Researcher: Lys135 stands out on this target: a charged side chain on a helix that also carries the greasier Ala138, Tyr139, Ile142 and Phe143. The target is the Transposase Tc5 C-terminal domain-containing protein from Caenorhabditis briggsae, perhaps only one domain of it. Loops around Asp203 and Leu215 lie close by. What does such a surface ask of a small helical binder?
Target sequence: MLILDNKMLEAYELFMDGTLGPKAFMVLSEPTGHFPPTRPIPNCPNLEVRAGKSHIMTKDMMCDWLKSCVFIPSVPKKLFMLIDSWPSFKDHQTIENCVPRGYDVTIRNVPPNTTGLIQPLDAHWNGPWKNFLKKFTAYALIFYPDYIIAQRNNEIWMISLVYHQFSAREFQPFLKYSWKKTGYSDFYSPFLTPSEYCFGKVDHEDCYSPNCPNLAFIKCSRCKEFICFEHFIIKDKHLCTSV
Starting binder, the first baseline: NDEEEEIRKALEKFAKILDFSFDPFFEKFMKLFEKIKKENKGENLSIKQILRIAFHEFFADDDAISIFDKR

Predicted complex (target, then binder):
């Protein structure tokens, strides 16, 4: 089960079992349509990052997304896809041509102006996702003003690190609720949002890193350690292997 | 006062970047900041320490943050 976040330049795969696709798809606007060799992008293990001349999802970009993020070995062979009504996404023949052999895919476009009601990503994901990202921007501006979080590569790392946190097993009930909220499931289990879990009780904790004098910025949703902003995103990139 | 001015400058940048309604956001944040400062008066906490406590208390609640979004 796949849902595309049409907020742009980002595509996510949210499944009804409360899991996220292993990689998010990210498109950045570059004047030449490619990244300059003198300023390479970081290699984030959970992102597929592309450059385009605009932030519009072209048919070629859609096929790239489908092949790199959607139709991968871990995804079930029979799929029902809910996707936005972008012009490229209405071309079901192009989508079918990108589908690897052995997949049985049913595609349903979400009508315009109804996504907040019947699209799980818009109804339940986008708000918590944006609010989680706001904490990084606020913290950097207040406590690390020399760290320019809006710079391209810093933003790419932030997206990678936050996606890693949202993918934690801890948040499977939170993610499953997006399908219940929009009427596709009856499943419910109590949950904390990622912001409530990761930032709820952090203010008195020390950073887990040996000899680090900093107070924690975040509780990792995966390894459960308390981590300062420097060791989470500035000096280190906290991409732990815990589930 | 100088400490309030520094906090205001940082939060103005934050609100501009996120398109927040600054005045109600700043007012609510500073009420929390002053509450924490008063409650910890005997602890000799620095302004930076008080800010970290206020940040985590204020930004832990997604519903509280979202009321400042412009429409």
């Amino acid at each position: 089960m796949l849902i595309l976040d049409n907020k742009m330049l980002e595509a996510y795969e949210l499944f009804m079992d409360g899991t996220l696709g292993p990689k998010a798809f990210m498109v950045l606007s570059e004047p030449t349509g490619h990244f300059p060799p003198t300023r390479p992008i970081p290699n984030c293990p959970n992102l597929e990052v592309r450059a385009g001349k605009s932030h519009i999802m072209t048919k070629d970009m859609m096929c790239d997304w489908l092949k790199s993020c959607v139709f991968i070995p871990s995804v079930p062979k029979k799929l029902f896809m809910l996707i936005d009504s972008w012009p490229s996404f209405k071309d079901h023949q192009t989508i079918e041509n990108c589908v690897p052999r052995g997949y049985d895919v049913t595609i349903r476009n979400v009508p315009p102006n109804t996504t907040g009601l019947i699209q799980p990503l818009d109804a339940h994901w986008n708000g918590p996702w944006k609010n989680f990202l706001k904490k990084f921007t606020a913290y950097a501006l207040i406590f690390y003003p020399d760290y320019i979080i809006a710079q391209r590569n810093n933003e790419i790392w932030m997206i990678s690190l936050v996606y890693h946190q949202f993918s934690a097993r801890e948040f499977q009930p939170f993610l499953k609720y997006s399908w219940k909220k929009t009427g596709y499931s009856d499943f419910y289990s109590p949950f904390l949002t990622p912001s409530e879990y990761c930032f709820g009780k952090v203010d008195h904790e020390d950073c887990y890193s040996p000899n680090c004098p900093n107070l924690a910025f975040i509780k990792c949703s995966r390894c459960k350690e308390f981590i300062c902003f420097e060791h989470f995103i500035i000096k280190d990139k906290h991409l732990c292997t815990s589930v | 006062n100088d400490e309030e001015e520094e906090i205001r400058k940082a939060l103005e940048k934050f609100a501009k970047i996120l398109d927040f309604s600054f005045d109600p956001f700043f007012e609510k944040f500073m009420k929390l900041f002053e509450k924490i400062k008063k409650e910890n008066k005997g602890e000799n906490l620095s302004i930076k320490q008080i800010l970290r406590i206020a940040f985590h208390e204020f930004f832990a609640d997604d519903d509280a943050i979202s009321i400042f979004d412009k429409r």

Modeller: Each change can be followed in turn. Structures and outcomes alike are computed, not measured: a structure prediction model scores the interface, and the effect of a change is inferred from that score. The starting binder has no confidently predicted placement, so its contacts can't be read yet.

Researcher: Take the I17A, D69W mutant, then. Ile17 is in the binder's first helix and Asp69 in the loop at its far end. What happens when one shrinks to alanine and the other becomes a large aromatic?

Modeller: The mutant ranks lower than the baseline, which stays as it is. Its placement is also uncertain, so no contacts explain the drop, and the two changes can't be told apart.

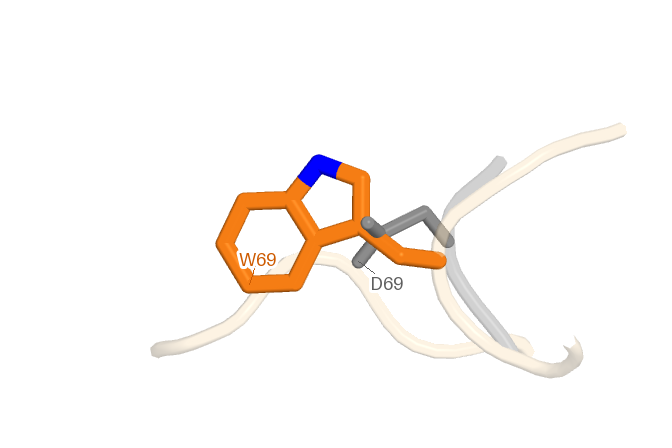
Close-up of D69W, old side chain gray and new one orange, with the old binder laid onto the new pose; target residues are blue in these views, but none is close enough to be drawn here. Only one of the repeated predictions is pictured each time, with dashes for its possible hydrogen bonds; some don't hold up in repeat predictions, and the text doesn't count them.

Researcher: Next, I65E swaps a greasy residue for an acid in the binder's fourth helix. Ile65 has no readable contacts either. Does the charge matter?

Modeller: By the score, the mutant is level with the baseline, and the change isn't carried forward. Glu65 has no reliable contacts, so there is little to interpret.

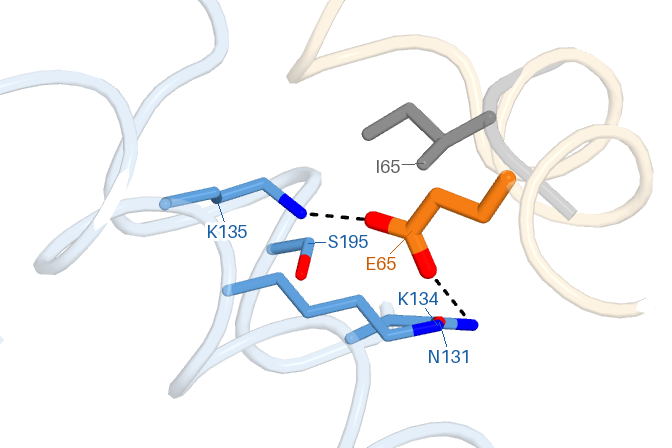
Close-up of I65E, with the target's Asn131, Lys134, Lys135 and Ser195.

Researcher: And F59Y? Phe59 is in the third helix, again without a trustworthy contact, and the change only adds a hydroxyl to the ring.

Modeller: This mutant is inferior by the score, so phenylalanine stays. The placement remains unclear; perhaps the added polar group is unwelcome there, but no contact shows it.

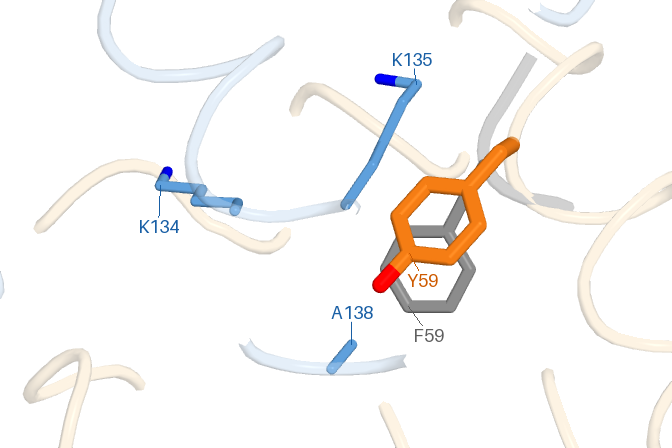
Close-up of F59Y, with the target's Lys134, Lys135 and Ala138.

Researcher: What about L51H with D62Y? Leu51 is in the third helix and Asp62 in the fourth, and neither has a readable contact. One greasy residue turns polar, and one acid becomes an aromatic.

Modeller: The pair is less likely to bind, by the model, and the baseline is kept. With no firm placement and two changes at once, neither can be blamed.

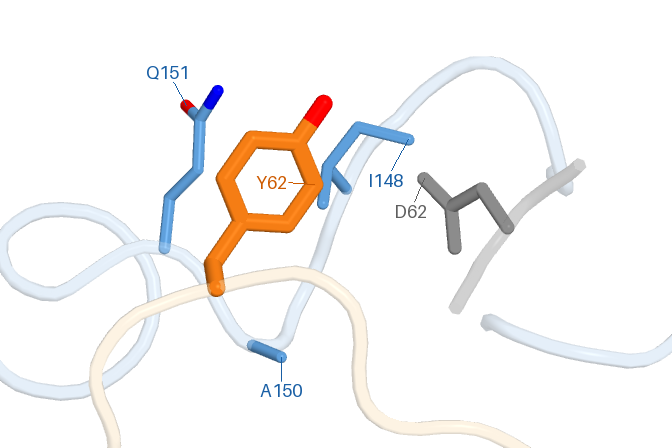
Close-up of D62Y, with the old binder laid onto the new pose, and the target's Ile148, Ala150 and Gln151.

Researcher: Asp69 again, this time as D69R. That reverses the charge in the end loop, where no contact can be read.

Modeller: It ranks lower, and Asp69 stays. Contacts are still unreadable, but a positive charge may suit a surface bearing Lys134 and Lys135 less well than a negative one.

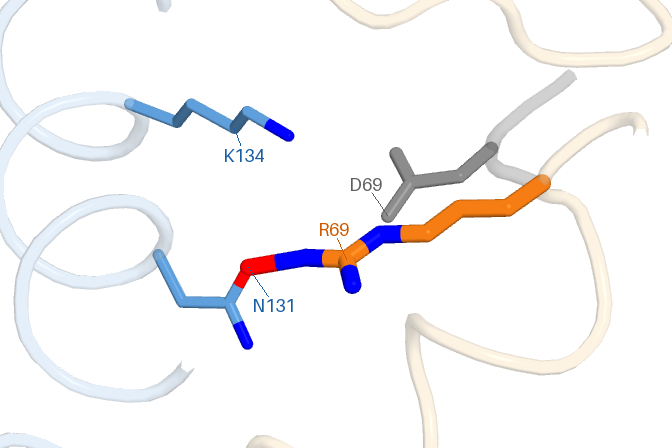
Close-up of D69R, with the target's Asn131 and Lys134.

Researcher: L18N, in the first helix, trades a greasy side chain for a polar amide. Leu18 has no readable contacts. Gain or loss?

Modeller: The mutant is superior by the score and becomes the new baseline. Asn18 now rests against the target's Lys134, and a polar side chain is probably better company for a lysine than leucine is.

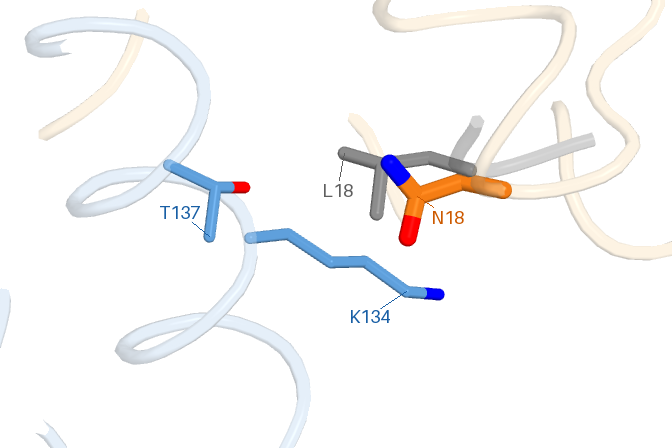
Close-up of L18N, with the target's Lys134 and Thr137.

Researcher: With contacts now readable, the binder's Lys48, in the third helix, lies against the target's Phe143. K48V would make that side chain shorter and uncharged. Does it hold up?

Modeller: It doesn't; the mutant is less likely to bind, by the model, and Lys48 remains. The predicted placement becomes uncertain again. Valine may simply be too short to cover Phe143 as lysine's long chain does.

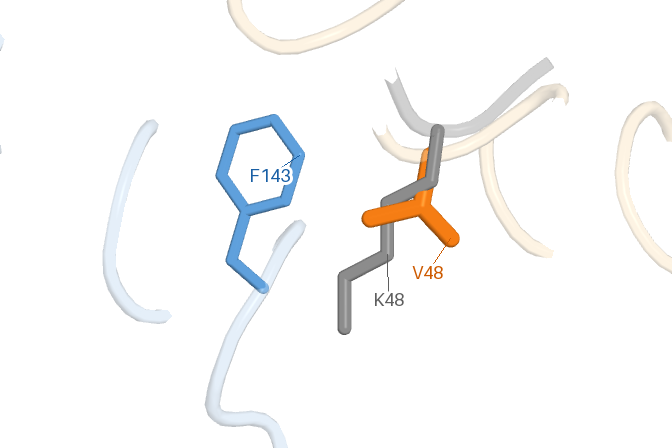
Close-up of K48V, with the target's Phe143.

Researcher: Now F59E. Phe59's backbone hydrogen-bonds to the target's Lys135, while its ring covers Lys135 and Ala138. Could an acid do better beside that lysine?

Modeller: The mutant ranks far lower, so the baseline keeps Phe59. No reliable contacts remain. The likely cost is the greasy ring over Ala138, which an opposite charge near Lys135 doesn't appear to repay.

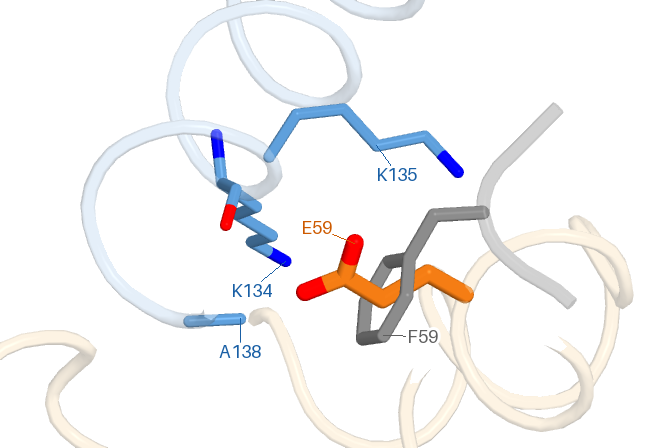
Close-up of F59E, with the target's Lys134, Lys135 and Ala138.

Researcher: One turn earlier in that helix, Phe55 sits against the target's Lys135, Ala138, Tyr139, Ile142 and Phe143. What does F55Y do, adding one hydroxyl in such a greasy setting?

Modeller: It is far superior by the score, and Tyr55 joins the baseline. Its side chain hydrogen-bonds to the backbone of Lys135 while still covering Ala138, Tyr139 and Phe143. Elsewhere, the binder's Ala10 gains Leu141 and Phe14 gains Thr137, while Ile53 loses Asp203 and His204, and His56 loses Val202. The likely advantage is a ring that keeps its greasy contacts and also satisfies a polar group.

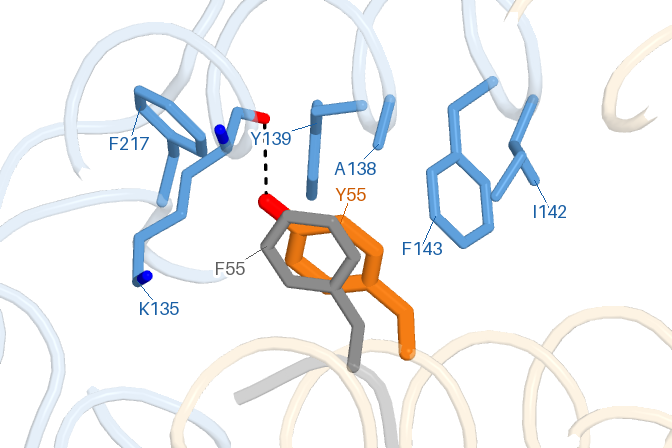
Close-up of F55Y, with the target's Lys135, Ala138, Tyr139, Ile142, Phe143 and Phe217.

Researcher: P24L is in the second helix, where Pro24 has no lasting contact with the target. Does a change there register at all?

Modeller: It does: the mutant ranks lower, and Pro24 stays. Leu24 doesn't settle on the target either, so the contacts leave the drop unexplained.

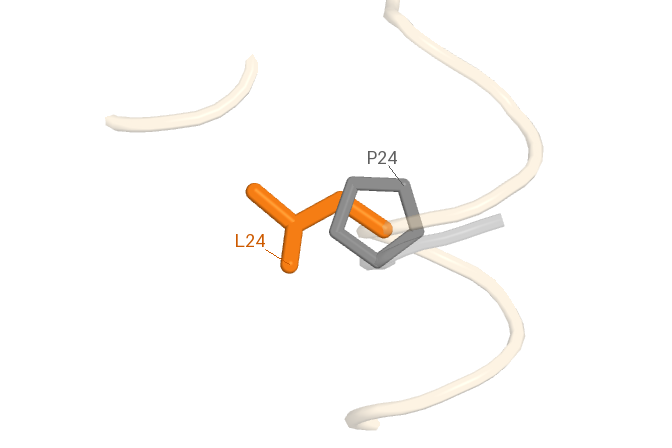
Close-up of P24L, with no target residue close enough to be drawn.

Researcher: Asp62 can now be read. It lies against the target's Asn131, forms a salt bridge with Lys135 and hydrogen-bonds to Ser195. What if D62R reverses its charge?

Modeller: The mutant is far less likely to bind, by the model, and is set aside. Arg62 keeps only Asn131, and the binder's Phe20 loses Lys134. Two positive charges, Arg62 and Lys135, would be expected to repel.

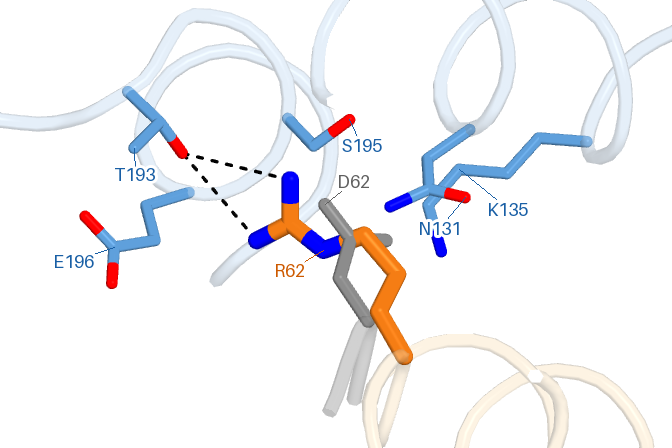
Close-up of D62R, with the target's Asn131, Lys135, Thr193, Ser195 and Glu196.

Researcher: Then F14V with G42D. Phe14, in the first helix, covers the target's Lys134, Thr137, Ala138 and Leu141; Gly42, in a loop, has no steady contact.

Modeller: No real difference by the score, so the baseline stands. Val14 keeps Ala138 and Leu141 but gives up Lys134 and Thr137, and Asp42 finds no steady partner. Elsewhere, Arg52 gains a hydrogen bond to the backbone of Val202, while Ala10 loses Leu141 and Asp62 loses its bond to Ser195. These shifts may offset one another, but the pair can't be separated.

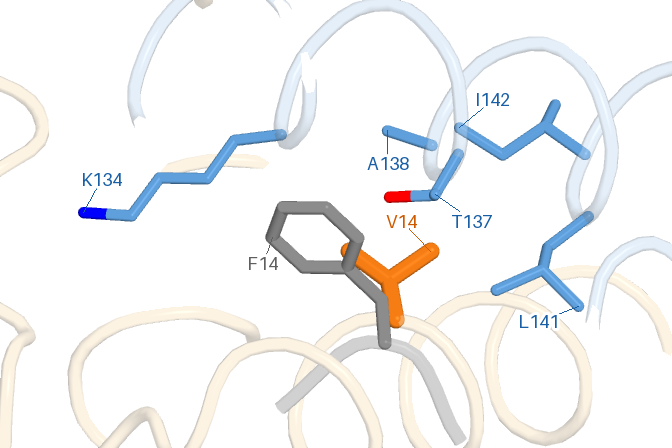
Close-up of F14V, with the target's Lys134, Thr137, Ala138, Leu141 and Ile142.

Researcher: Back to Asp62, with its baseline contacts to Asn131, Lys135 and Ser195. D62S removes the charge but keeps a small polar group. Is that enough?

Modeller: Apparently not; this mutant also ranks far lower, and Asp62 stays. Ser62 hydrogen-bonds to Asn131 and rests against it, but Lys135 and Ser195 are lost, as is the binder's Leu11 contact with Ile142. Serine has no charge to pair with Lys135, which probably matters most.

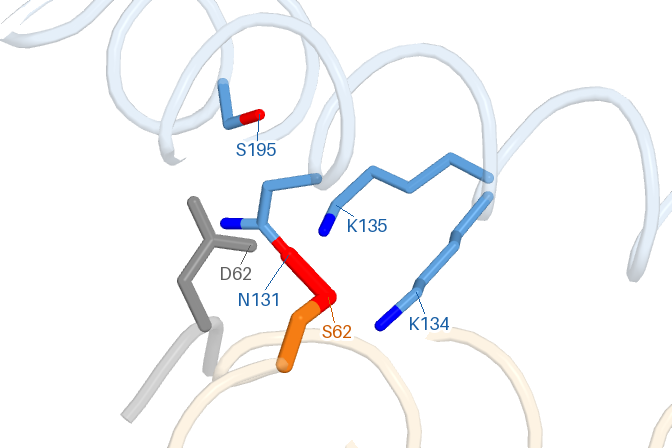
Close-up of D62S, with the target's Asn131, Lys134, Lys135 and Ser195.

Researcher: Y55M and H56M put two flexible, greasy side chains side by side. Tyr55 bonds to the Lys135 backbone and covers Ala138, Tyr139 and Phe143; His56 touches Asp203.

Modeller: The double mutant is far inferior by the score, and both residues stay. Yet greasy contact is plentiful: Met55 meets Ala138, Tyr139, Ile142 and Phe143, and Met56 meets Lys135, Tyr139 and Phe217. Losses include Tyr55's hydrogen bond, Arg52's bond to Tyr139 and Leu11's contact with Ile142. Methionine can't replace the tyrosine hydroxyl, a plausible cause, though the changes came together.

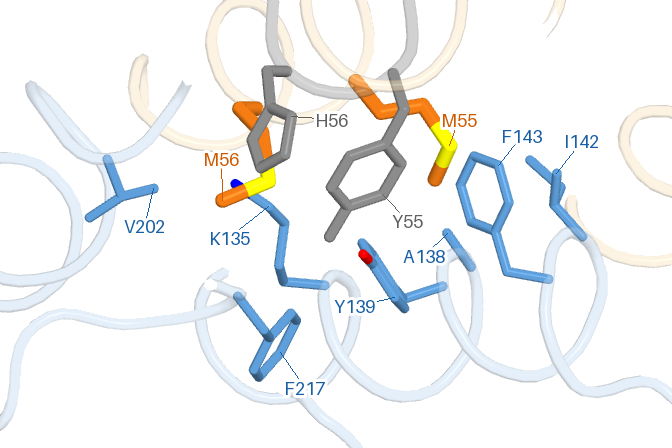
Close-up of Y55M and H56M, with the target's Lys135, Ala138, Tyr139, Ile142, Phe143, Val202 and Phe217.

Researcher: Ala10, in the first helix, touches the target's Leu141 and Ile142. Would A10M, with more greasy surface, hold them better?

Modeller: No, it ranks lower, and alanine is kept. Met10 retains Ile142 but loses Leu141, while Leu11 loses Ile142 and Lys48 loses Phe143. The larger side chain probably crowds its neighbours.

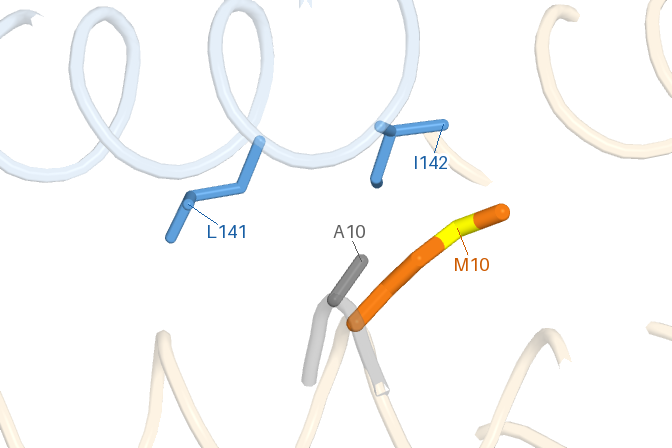
Close-up of A10M, with the target's Leu141 and Ile142.

Researcher: R52K comes with S66D. Arg52 hydrogen-bonds to Tyr139 and to the backbones of Asp203 and Ala216, and rests on Phe143, Asp203 and Leu215. Ser66, in the fourth helix, has no steady contact.

Modeller: The mutant is more likely to bind, by the model, and both changes enter the baseline. Lys52 keeps only Phe143 and Leu215, while Asp66 hydrogen-bonds to Asn131. Nearby, Ile53 gains His204, and His56 gains Val202 and Phe217. Asp66's new polar contact may help offset what Arg52 gave up, but neither change can be credited alone.

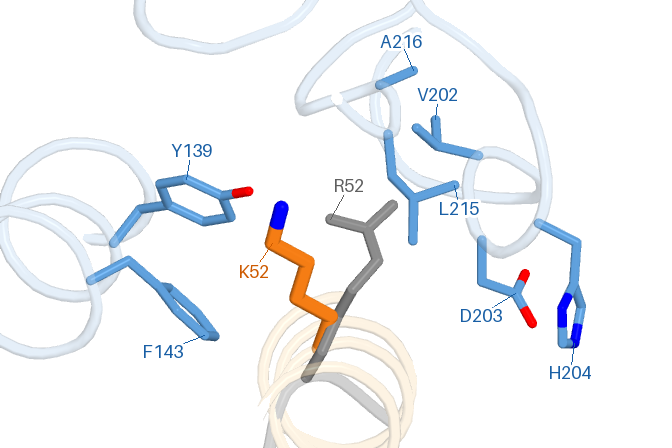
Close-up of R52K, with the target's Tyr139, Phe143, Val202, Asp203, His204, Leu215 and Ala216.

Researcher: Which design does that leave as the best, and how does it compare with the start?

Modeller: The last baseline, carrying L18N, F55Y, R52K and S66D. It ranks far higher than the starting binder, and its predicted interface is confident.
Best design: NDEEEEIRKALEKFAKINDFSFDPFFEKFMKLFEKIKKENKGENLSIKQILKIAYHEFFADDDAIDIFDKR

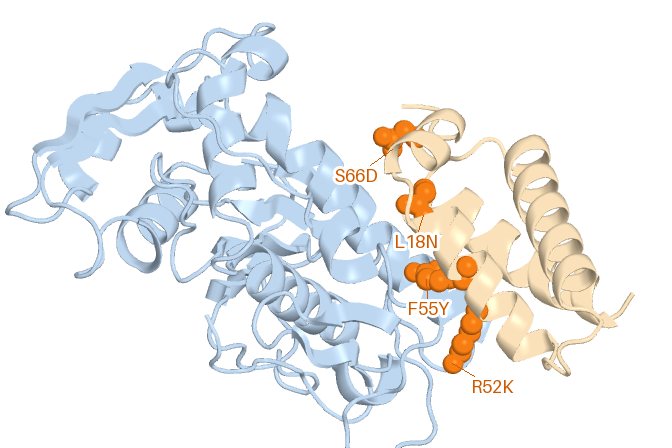
The whole final complex, target pale blue and binder pale orange, with the side chains that differ from the start as orange spheres.

Researcher: So what does this target want from a binder?

Modeller: The predictions favor a greasy patch with polar contacts at its edge. At the centre, position 55 wants an aromatic ring with a hydroxyl, covering Ala138, Tyr139 and Phe143 and bonding to the Lys135 backbone. Position 59 wants a plain phenylalanine: both tyrosine and glutamate score worse there. Position 62 wants an acid for Lys135; arginine and serine both fall far behind, and tyrosine also loses, though alongside another change.

Around them, position 10 favors a small residue, 48 a long lysine over Phe143, and 18 a polar asparagine beside Lys134. Position 14 seems to tolerate a smaller greasy residue, though that was seen only in a pair. Lysine at 52 and aspartate at 66 work together, with their shares unknown.

What to avoid is positive charge facing Lys135, extra bulk at position 10, and trading the central tyrosine's hydrogen bond for greasy contact alone. Positions 24 and 69 also score worse when changed, for reasons the contacts don't show. Whether any of these designs really binds is unknown.